Target, a bacterial phosphatidylethanolamine-binding protein: MFTINSPAVADGGELPEKYAEKNLVSPPLTWSNVPEGTKSLALAMTDPDLPEAFNFPRVFAHWLVYNISPDLQELPEGASPGRMPKGTEELNSDFVLFGSEAHKNHYAGPWPPDRSHRYVFTLYALKVEHLEIEGNADFVEFAKQVLPVTIDTTSLCVRYGPAGSPLPG

Starting binder, a nanobody numbered sequentially along its chain: QVQLQESGGGLVQAGGSLRLSCAVSGITADDYRGYWYRQAPGKQRELVAIIFDTDGTNYADSAKGRFTISRDNTKNTVYLQMDNLKPEDTAVYYCNANRGRRRYWGQGTQVTVSS

Here is the predicted structure of the unmutated complex.
């Protein structure tokens, strides 16, 4: 079965703080049983849990990656920023909507504003060798290019959130 | 030793304005995300405005267009400018900051909007 895992966190587990907030270190990811006919892979890390009363994307993109070689079985810890496999492309995270140059074209870790959120890594097995996606594309544009050529997907869901106390007495 | 201290609350007539201040110490201005929450009598605390460590902002629908969050990095102070106030804005307003998984709260400042 096509599967994605992380040596740093189990499915349903809590993402370590080293991969969160201002720390620009992508978590290690491993996968196996890539479907036959796969010519490239794409990856998205998304947060579906943003508060509805605010102007956030309903699916907040933290990491968007494409043109991953079908022969790879991992992205090592800290592959983003600056150490992605040759030929692999990254797009903006949705943090660019809030004025951050530091979040352009690489991993942006969890920093939920209210409570613990889910963070879903989805790996897409694609039937094409190469995609051309504009460097300023958002998740909507990413999905528009990726989904029509997707053979199969696999996902890993983790959690992260503040441990803060209630308001002092 | 992170401390947050709110000020600027008070009684104001509907349609008026107030500016809340939150003096932050123990964290540098570019190292935290700032928040304003409010809690009206008998209601749960609600998030009103966010200022990111990059100074980008986002607002609850109830505050959009009337409230403005900002930060003075020199004074390490987070502000909430509240314009066109309504009686339903009556609440205790709390500033909050987080760095890592820790959240730091002020003591709150009362805002009362009379009709």
């Amino acid at each position: 079965m096509f599967t994605i895992n992380s040596p740093a966190v189990a499915d349903g587990g809590e993402l370590p703080e080293k991969y969160a907030e201002k720390n620009l270190v992508s978590p290690p990811l491993t996968w196996s049983n890539v479907p036959e006919g796969t010519k490239s892979l794409a990856l998205a890390m998304t947060d579906p849990d943003l508060p509805e009363a605010f102007n956030f994307p309903r699916v907040f993109a933290h990491w968007l990656v494409y043109n991953i070689s079908p022969d790879l079985q991992e992205l090592p810890e800290g592959a983003s920023p600056g150490r992605m496999p040759k030929g692999t492309e990254e797009l903006n995270s949705d943090f660019v909507l809030f004025g951050s140059e530091a979040h352009k074209n690489h991993y942006a870790g969890p920093w939920p504003p209210d409570r613990s959120h889910r963070y879903v890594f989805t790996l897409y097995a694609l039937k094409v060798e190469h995609l051309e996606i504009e460097g300023n594309a958002d998740f909507v544009e990413f999905a528009k290019q990726v989904l029509p050529v997707t053979i199969d997907t696999t996902s890993l869901c983790v959690r992260y959130g503040p441990a803060g106390s209630p308001l002092p007495g | 030793q992170v401390q947050l201290q709110e000020s600027g609350g008070g009684l104001v007539q509907a349609g008026g304005s107030l500016r809340l201040s939150c003096a932050v110490s123990g964290i540098t201005a570019d190292d935290y995300r700032g928040y304003w929450y409010r809690q009206a009598p008998g209601k749960q605390r609600e998030l009103v405005a966010i200022i990111f460590d990059t100074d980008g902002t986002n607002y609850a629908d109830s505050a959009k267009g009337r409230f403005t969050i900002s930060r003075d990095n020199t004074k390490n102070t987070v502000y909430l400018q509240m314009d066109n106030l309504k009686p339903e804005d009556t609440a205790v307003y709390y500033c909050n900051a987080n760095r890592g998984r820790r959240r730091y709260w002020g003591q709150g400042t009362q805002v009362t909007v009379s009709s």

The site consisted mostly of loops. In the starting model, the binder's CDR2 lay against the target's F54, F56 and F98, CDR1 reached K22, W111 and P113, and CDR3 met E14, E21 and the stretch from Y160 to A163. All structures and outcomes were computed rather than measured, with changes in binding judged by how a predictive model scored each interface.

## Design 1: position 58

The first replacement was N to L at position 58 in CDR2. The asparagine had packed against the target's F54, N55, F56 and F98 and hydrogen-bonded to the N55 backbone. The design was far inferior to the start by the score. No reliable pose emerged, perhaps because leucine could not supply that bond.

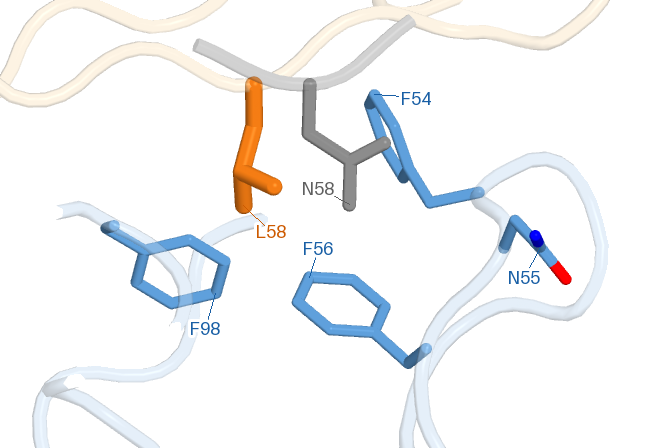
N to L at position 58 near target F54, N55, F56 and F98, with the old side chain gray, the new one orange and the target blue. Here and below, any dashes link polar atoms that lie close in one sampled model; the text counts only contacts that most of the models share.

## Design 2: position 53

The replacement D to Y at position 53 altered a CDR2 residue that rested on the target's W111. By the score, it was greatly inferior. The binder could not be placed with confidence, and the bulky ring may not have fitted.

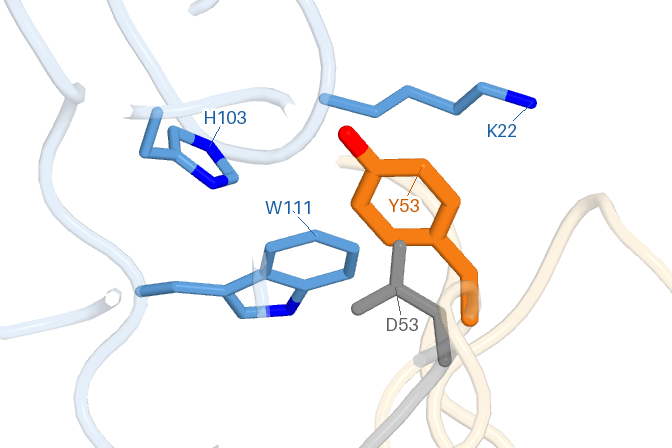
D to Y at position 53 near target K22, H103 and W111.

## Design 3: position 58

With N to I at position 58, a branched hydrocarbon replaced the amide bonded to the target's N55. The score marked it as far inferior. The pose was again uncertain, suggesting that hydrophobicity was not enough, even among phenylalanines.

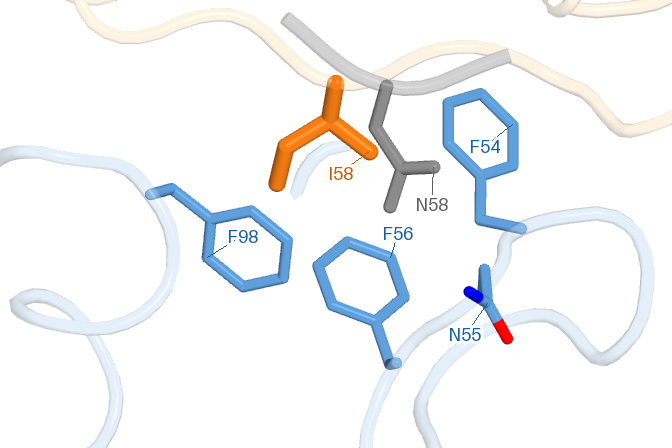
N to I at position 58 near target F54, N55, F56 and F98.

## Design 4: position 58

Next came N to M at position 58, placing a flexible chain where asparagine had met the target's aromatic cluster. This design was much inferior by the score and had no dependable pose. Flexibility apparently could not make up for the missing amide.

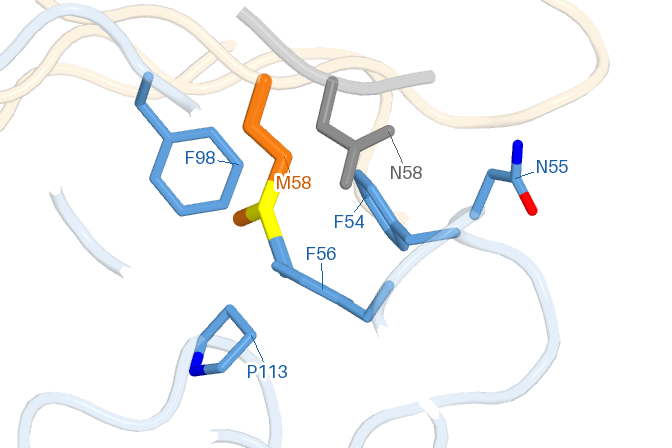
N to M at position 58 near target F54, N55, F56, F98 and P113.

## Design 5: positions 35 and 58

Y to F at position 35, which had touched the target's P113, accompanied N to P at position 58, beside the phenylalanines. The pair proved inferior by the score. No trustworthy pose resulted. Losing the asparagine was a plausible cause, but the effect of removing the tyrosine hydroxyl could not be separated from it.

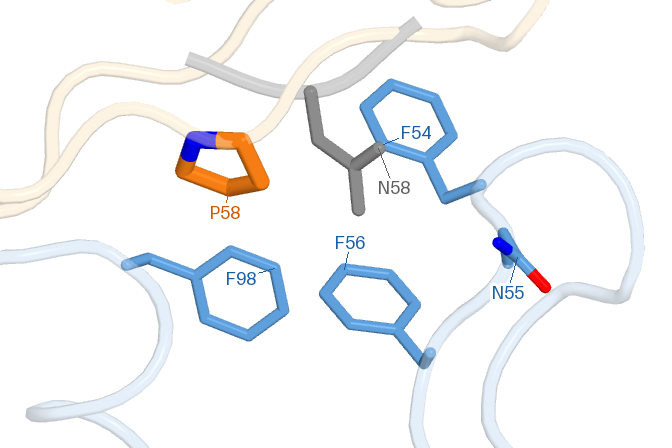
N to P at position 58 near target F54, N55, F56 and F98.

## Design 6: position 103

In CDR3, R to Q at position 103 replaced an arginine that bonded to the target's P113 backbone and lay against P162. The result was superior by the score and became the working design. Glutamine kept only the P162 contact. A shorter, neutral chain may have suited this proline-rich surface, though the contacts did not explain the gain.

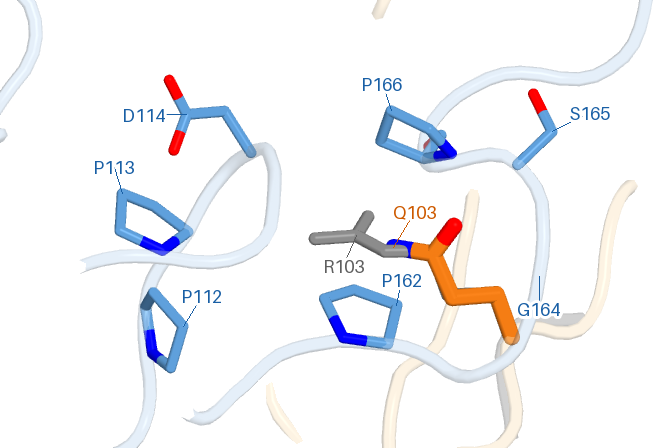
R to Q at position 103 near target P112, P113, D114 and P162.

## Design 7: position 101

The replacement R to M at position 101 changed a CDR3 arginine that formed a salt bridge with the target's E14, packed on Y160, P162 and A163, and bonded to the G161 and A163 backbones. Against the working design, it was far inferior by the score. Methionine merely touched Y160 and G161, so the lost charge and hydrogen bonds probably mattered.

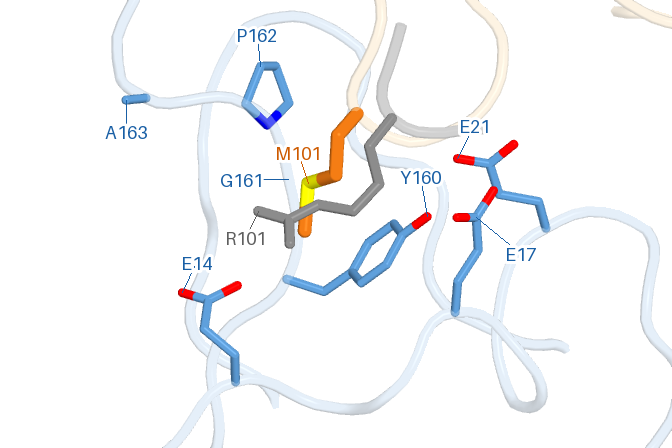
R to M at position 101 near target E14, Y160, G161, P162 and A163.

## Design 8: position 58

N to G at position 58 removed the side chain that contacted the target's F54, N55 and F98. The score rated this design far inferior, and its pose was unresolved. Because glycine adds no bulk, crowding alone was unlikely to explain the losses at this position.

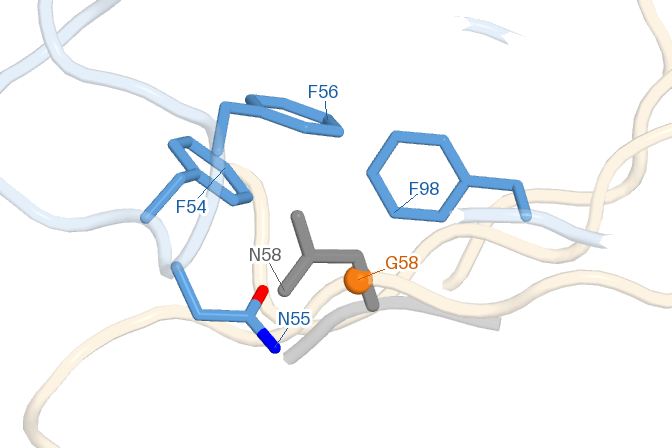
N to G at position 58 near target F54, N55, F56 and F98.

## Design 9: positions 52 and 99

F to L at position 52 was combined with R to Y at position 99. The phenylalanine had packed on the target's F56 and F98, while the arginine only grazed E21 and W111. Together they were superior by the score, and both entered the working design. Leucine met F95 and F98, the binder's I50 also reached F98, and the tyrosine stayed peripheral. CDR2 may have settled more closely into the aromatic cluster, but neither replacement was tested alone.

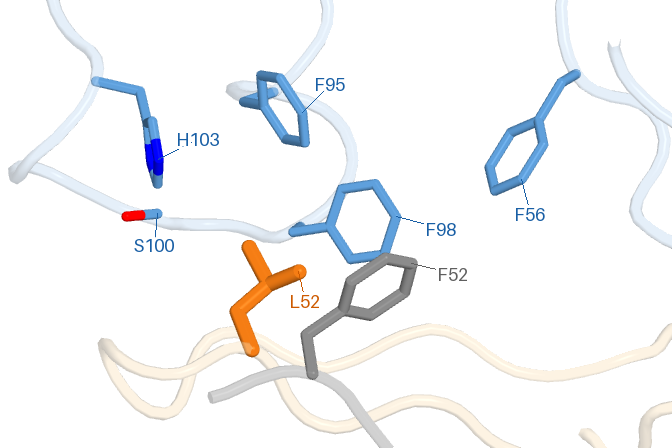
F to L at position 52 near target F56, F95, F98 and H103.

## Design 10: positions 30 and 58

This design paired D to Y at position 30 with N to F at position 58. The backbone of D30 had bonded to the target's K22, and N58, still among the phenylalanines, now bonded to the L97 backbone. The combination was far inferior by the score. Both bonds disappeared, and although the new phenylalanine touched F54, F56 and F98, the binder's I50 and L52 lost F98. The ring may have displaced its neighbours, although position 30 could also have contributed.

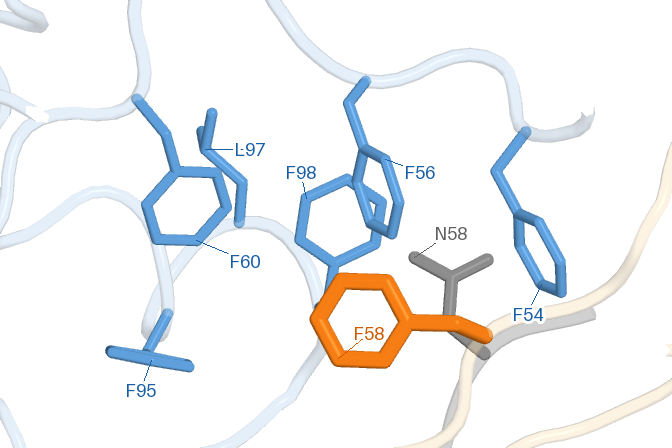
N to F at position 58 near target F54, F56, L97 and F98.

## Design 11: positions 54 and 99

T to D at position 54 came with Y to G at position 99. Threonine had bonded to the target's S100 and touched A102, whereas tyrosine only skimmed E21 and W111. The score was essentially unchanged, so the working design stood. Aspartate kept the S100 bond and added one to the A102 backbone, while the binder's D30 and G100 lost bonds to K22 and E21. Gains and losses may have cancelled.

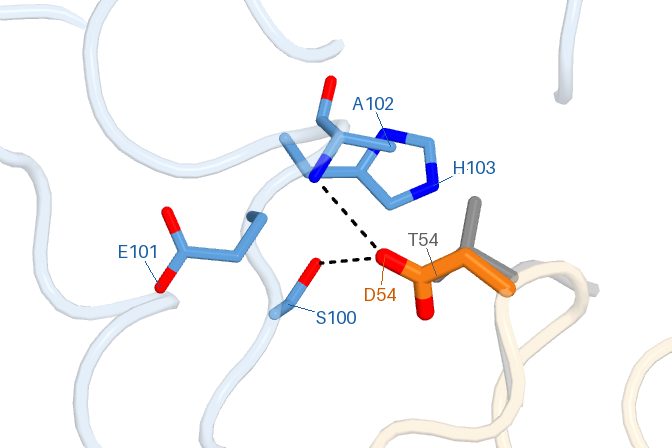
T to D at position 54 near target S100, E101, A102 and H103.

## Design 12: positions 31 and 53

The replacements were D to N at position 31, then salt-bridged to the target's K22, and D to P at position 53, beside W111. By the score, this design was inferior. Both new residues still touched those partners, but the salt bridge was gone, as was the bond from the binder's N58 to L97. Either the lost charge or proline's constraint on CDR2 could have been responsible.

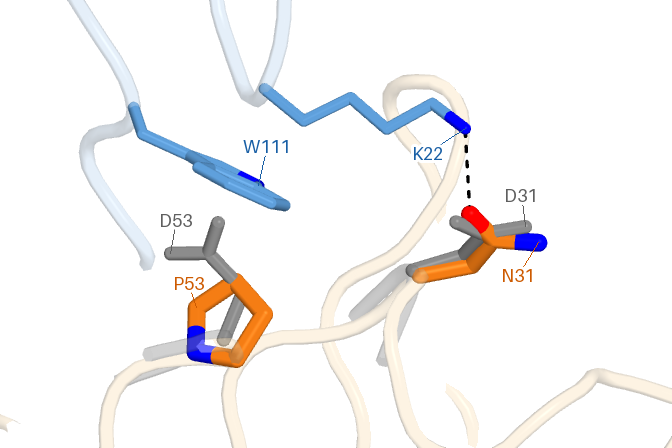
D to N at position 31 and D to P at position 53 near target K22 and W111.

## Design 13: position 54

T to R at position 54 lengthened the residue that contacted the target's S100 and A102. It was superior by the score and was carried into the working design. Arginine bonded to the K22 backbone and packed on L24 and A102, while the binder's L52 and D53 both gained contact with H103. Its reach and polar tip probably let it span two target loops.

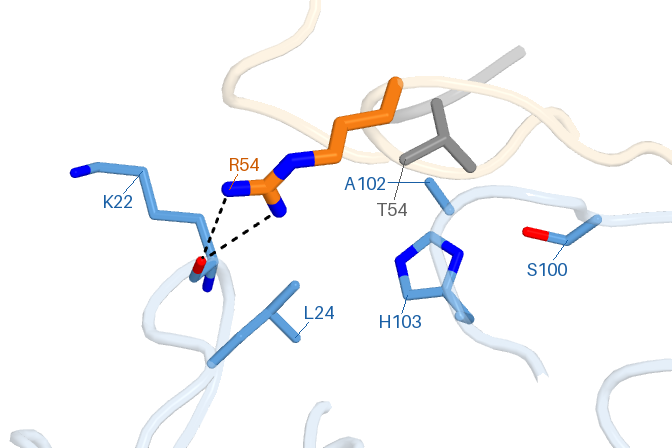
T to R at position 54 near target K22, L24, S100, A102 and H103.

## Design 14: positions 56 and 100

Two glycines changed together: G to H at position 56, which had brushed the target's F98 and S100, and G to A at position 100, whose backbone bonded to E21. The score showed a greatly inferior design. Histidine packed on F98, G99 and S100, and alanine retained the E21 bond, but the binder's L52 and D53 lost H103. Either side chain might have distorted a loop that relied on glycine.

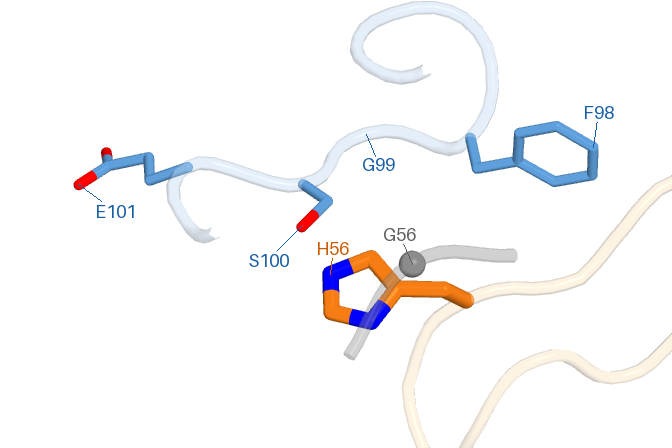
G to H at position 56 near target F98, G99, S100 and E101.

## Design 15: position 59

The replacement Y to I at position 59 involved a residue only marginally in contact with the target's F54. It scored about level with the working design and was not retained. Isoleucine remained just as peripheral, which probably explained the tolerance.

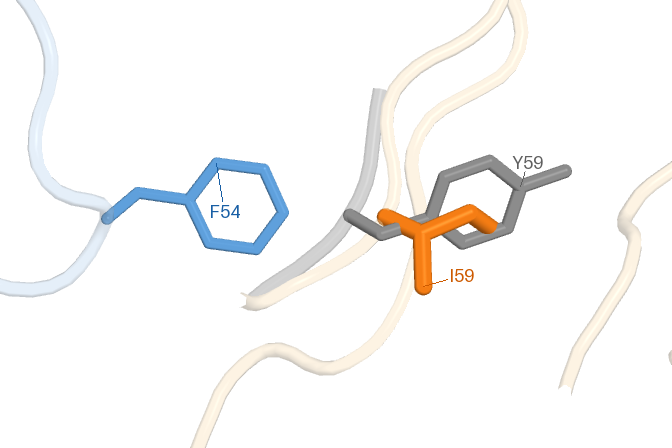
Y to I at position 59 near target F54.

## Design 16: position 101

R to Y at position 101 exchanged the arginine that paired with the target's E14 and also contacted E17, E21 and Y160 through A163. The outcome was inferior by the score. Tyrosine hydrogen-bonded to E14 and kept the E21, Y160 and G161 contacts, but lost E17, P162 and A163. A neutral hydroxyl seemed only a partial substitute for a positive charge.

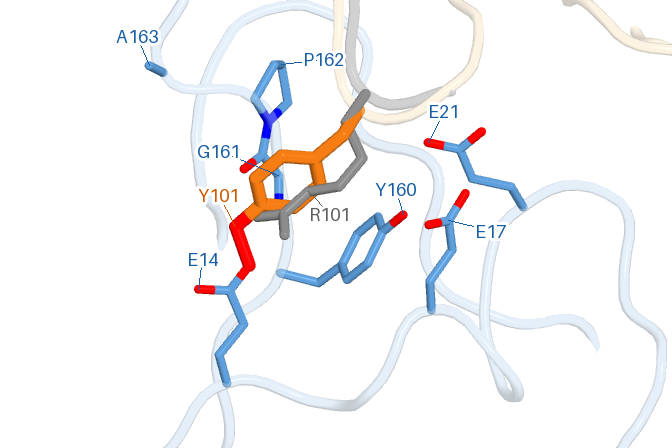
R to Y at position 101 near target E14, E17, E21, Y160 and G161.

## Design 17: position 54

With R to F at position 54, a ring replaced the chain that reached the target's K22, L24 and A102. The score judged it inferior. Phenylalanine instead lay against F95, F98 through S100, and H103, while the binder's I50 lost F98 and L52 lost H103. The new packing apparently did not compensate for the lost polar link and the rearranged CDR2.

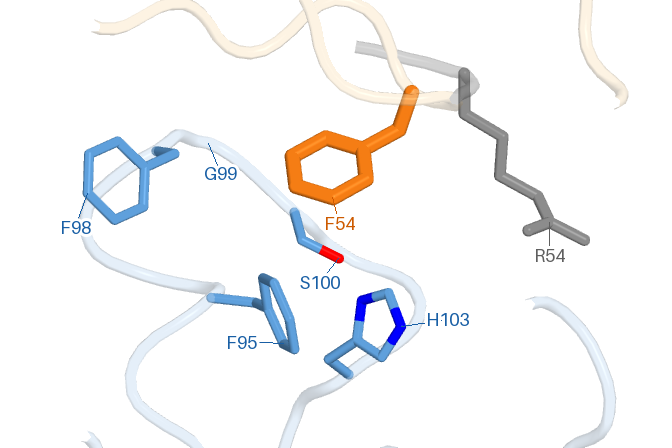
R to F at position 54 near target F95, F98, G99, S100 and H103, with the old binder superimposed on the new pose.

## What the predictions favored

Design 13 was the best overall, far superior to the start by the score and with a confidently modelled interface. It carried F to L at position 52, T to R at position 54, R to Y at position 99 and R to Q at position 103.

Final sequence: QVQLQESGGGLVQAGGSLRLSCAVSGITADDYRGYWYRQAPGKQRELVAIILDRDGTNYADSAKGRFTISRDNTKNTVYLQMDNLKPEDTAVYYCNANYGRRQYWGQGTQVTVSS

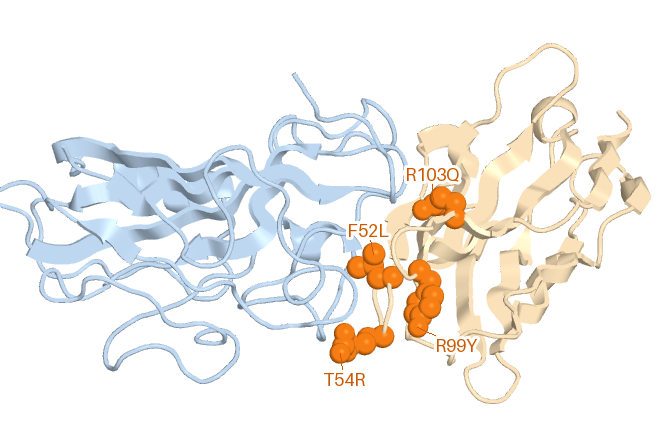
The final complex, with the target pale blue, the binder pale orange and side chains differing from the start as orange spheres.

The predictions favored hydrophobic packing secured by well-placed polar groups. The binder's L47, I50 and L52 covered the target's F54, F95 and F98, while R33, Y35 and N98 met W111 and P113. Position 58 called for asparagine, which could pack among aromatic rings while bonding to target backbone. Arginine was preferred at position 101, facing E14, and at position 54, reaching the K22 backbone. Neutral glutamine suited position 103 beside the target's prolines, and aspartate suited position 53 beside H103. Positions 59 and, less certainly, 99 appeared tolerant.

The predictions argued against hydrophobic residues or glycine at position 58, neutral residues at 101, and aromatic rings at 53 or 54. More tentatively, since the evidence came from paired replacements, they favored keeping the binder's D31 and its glycines at 56 and 100.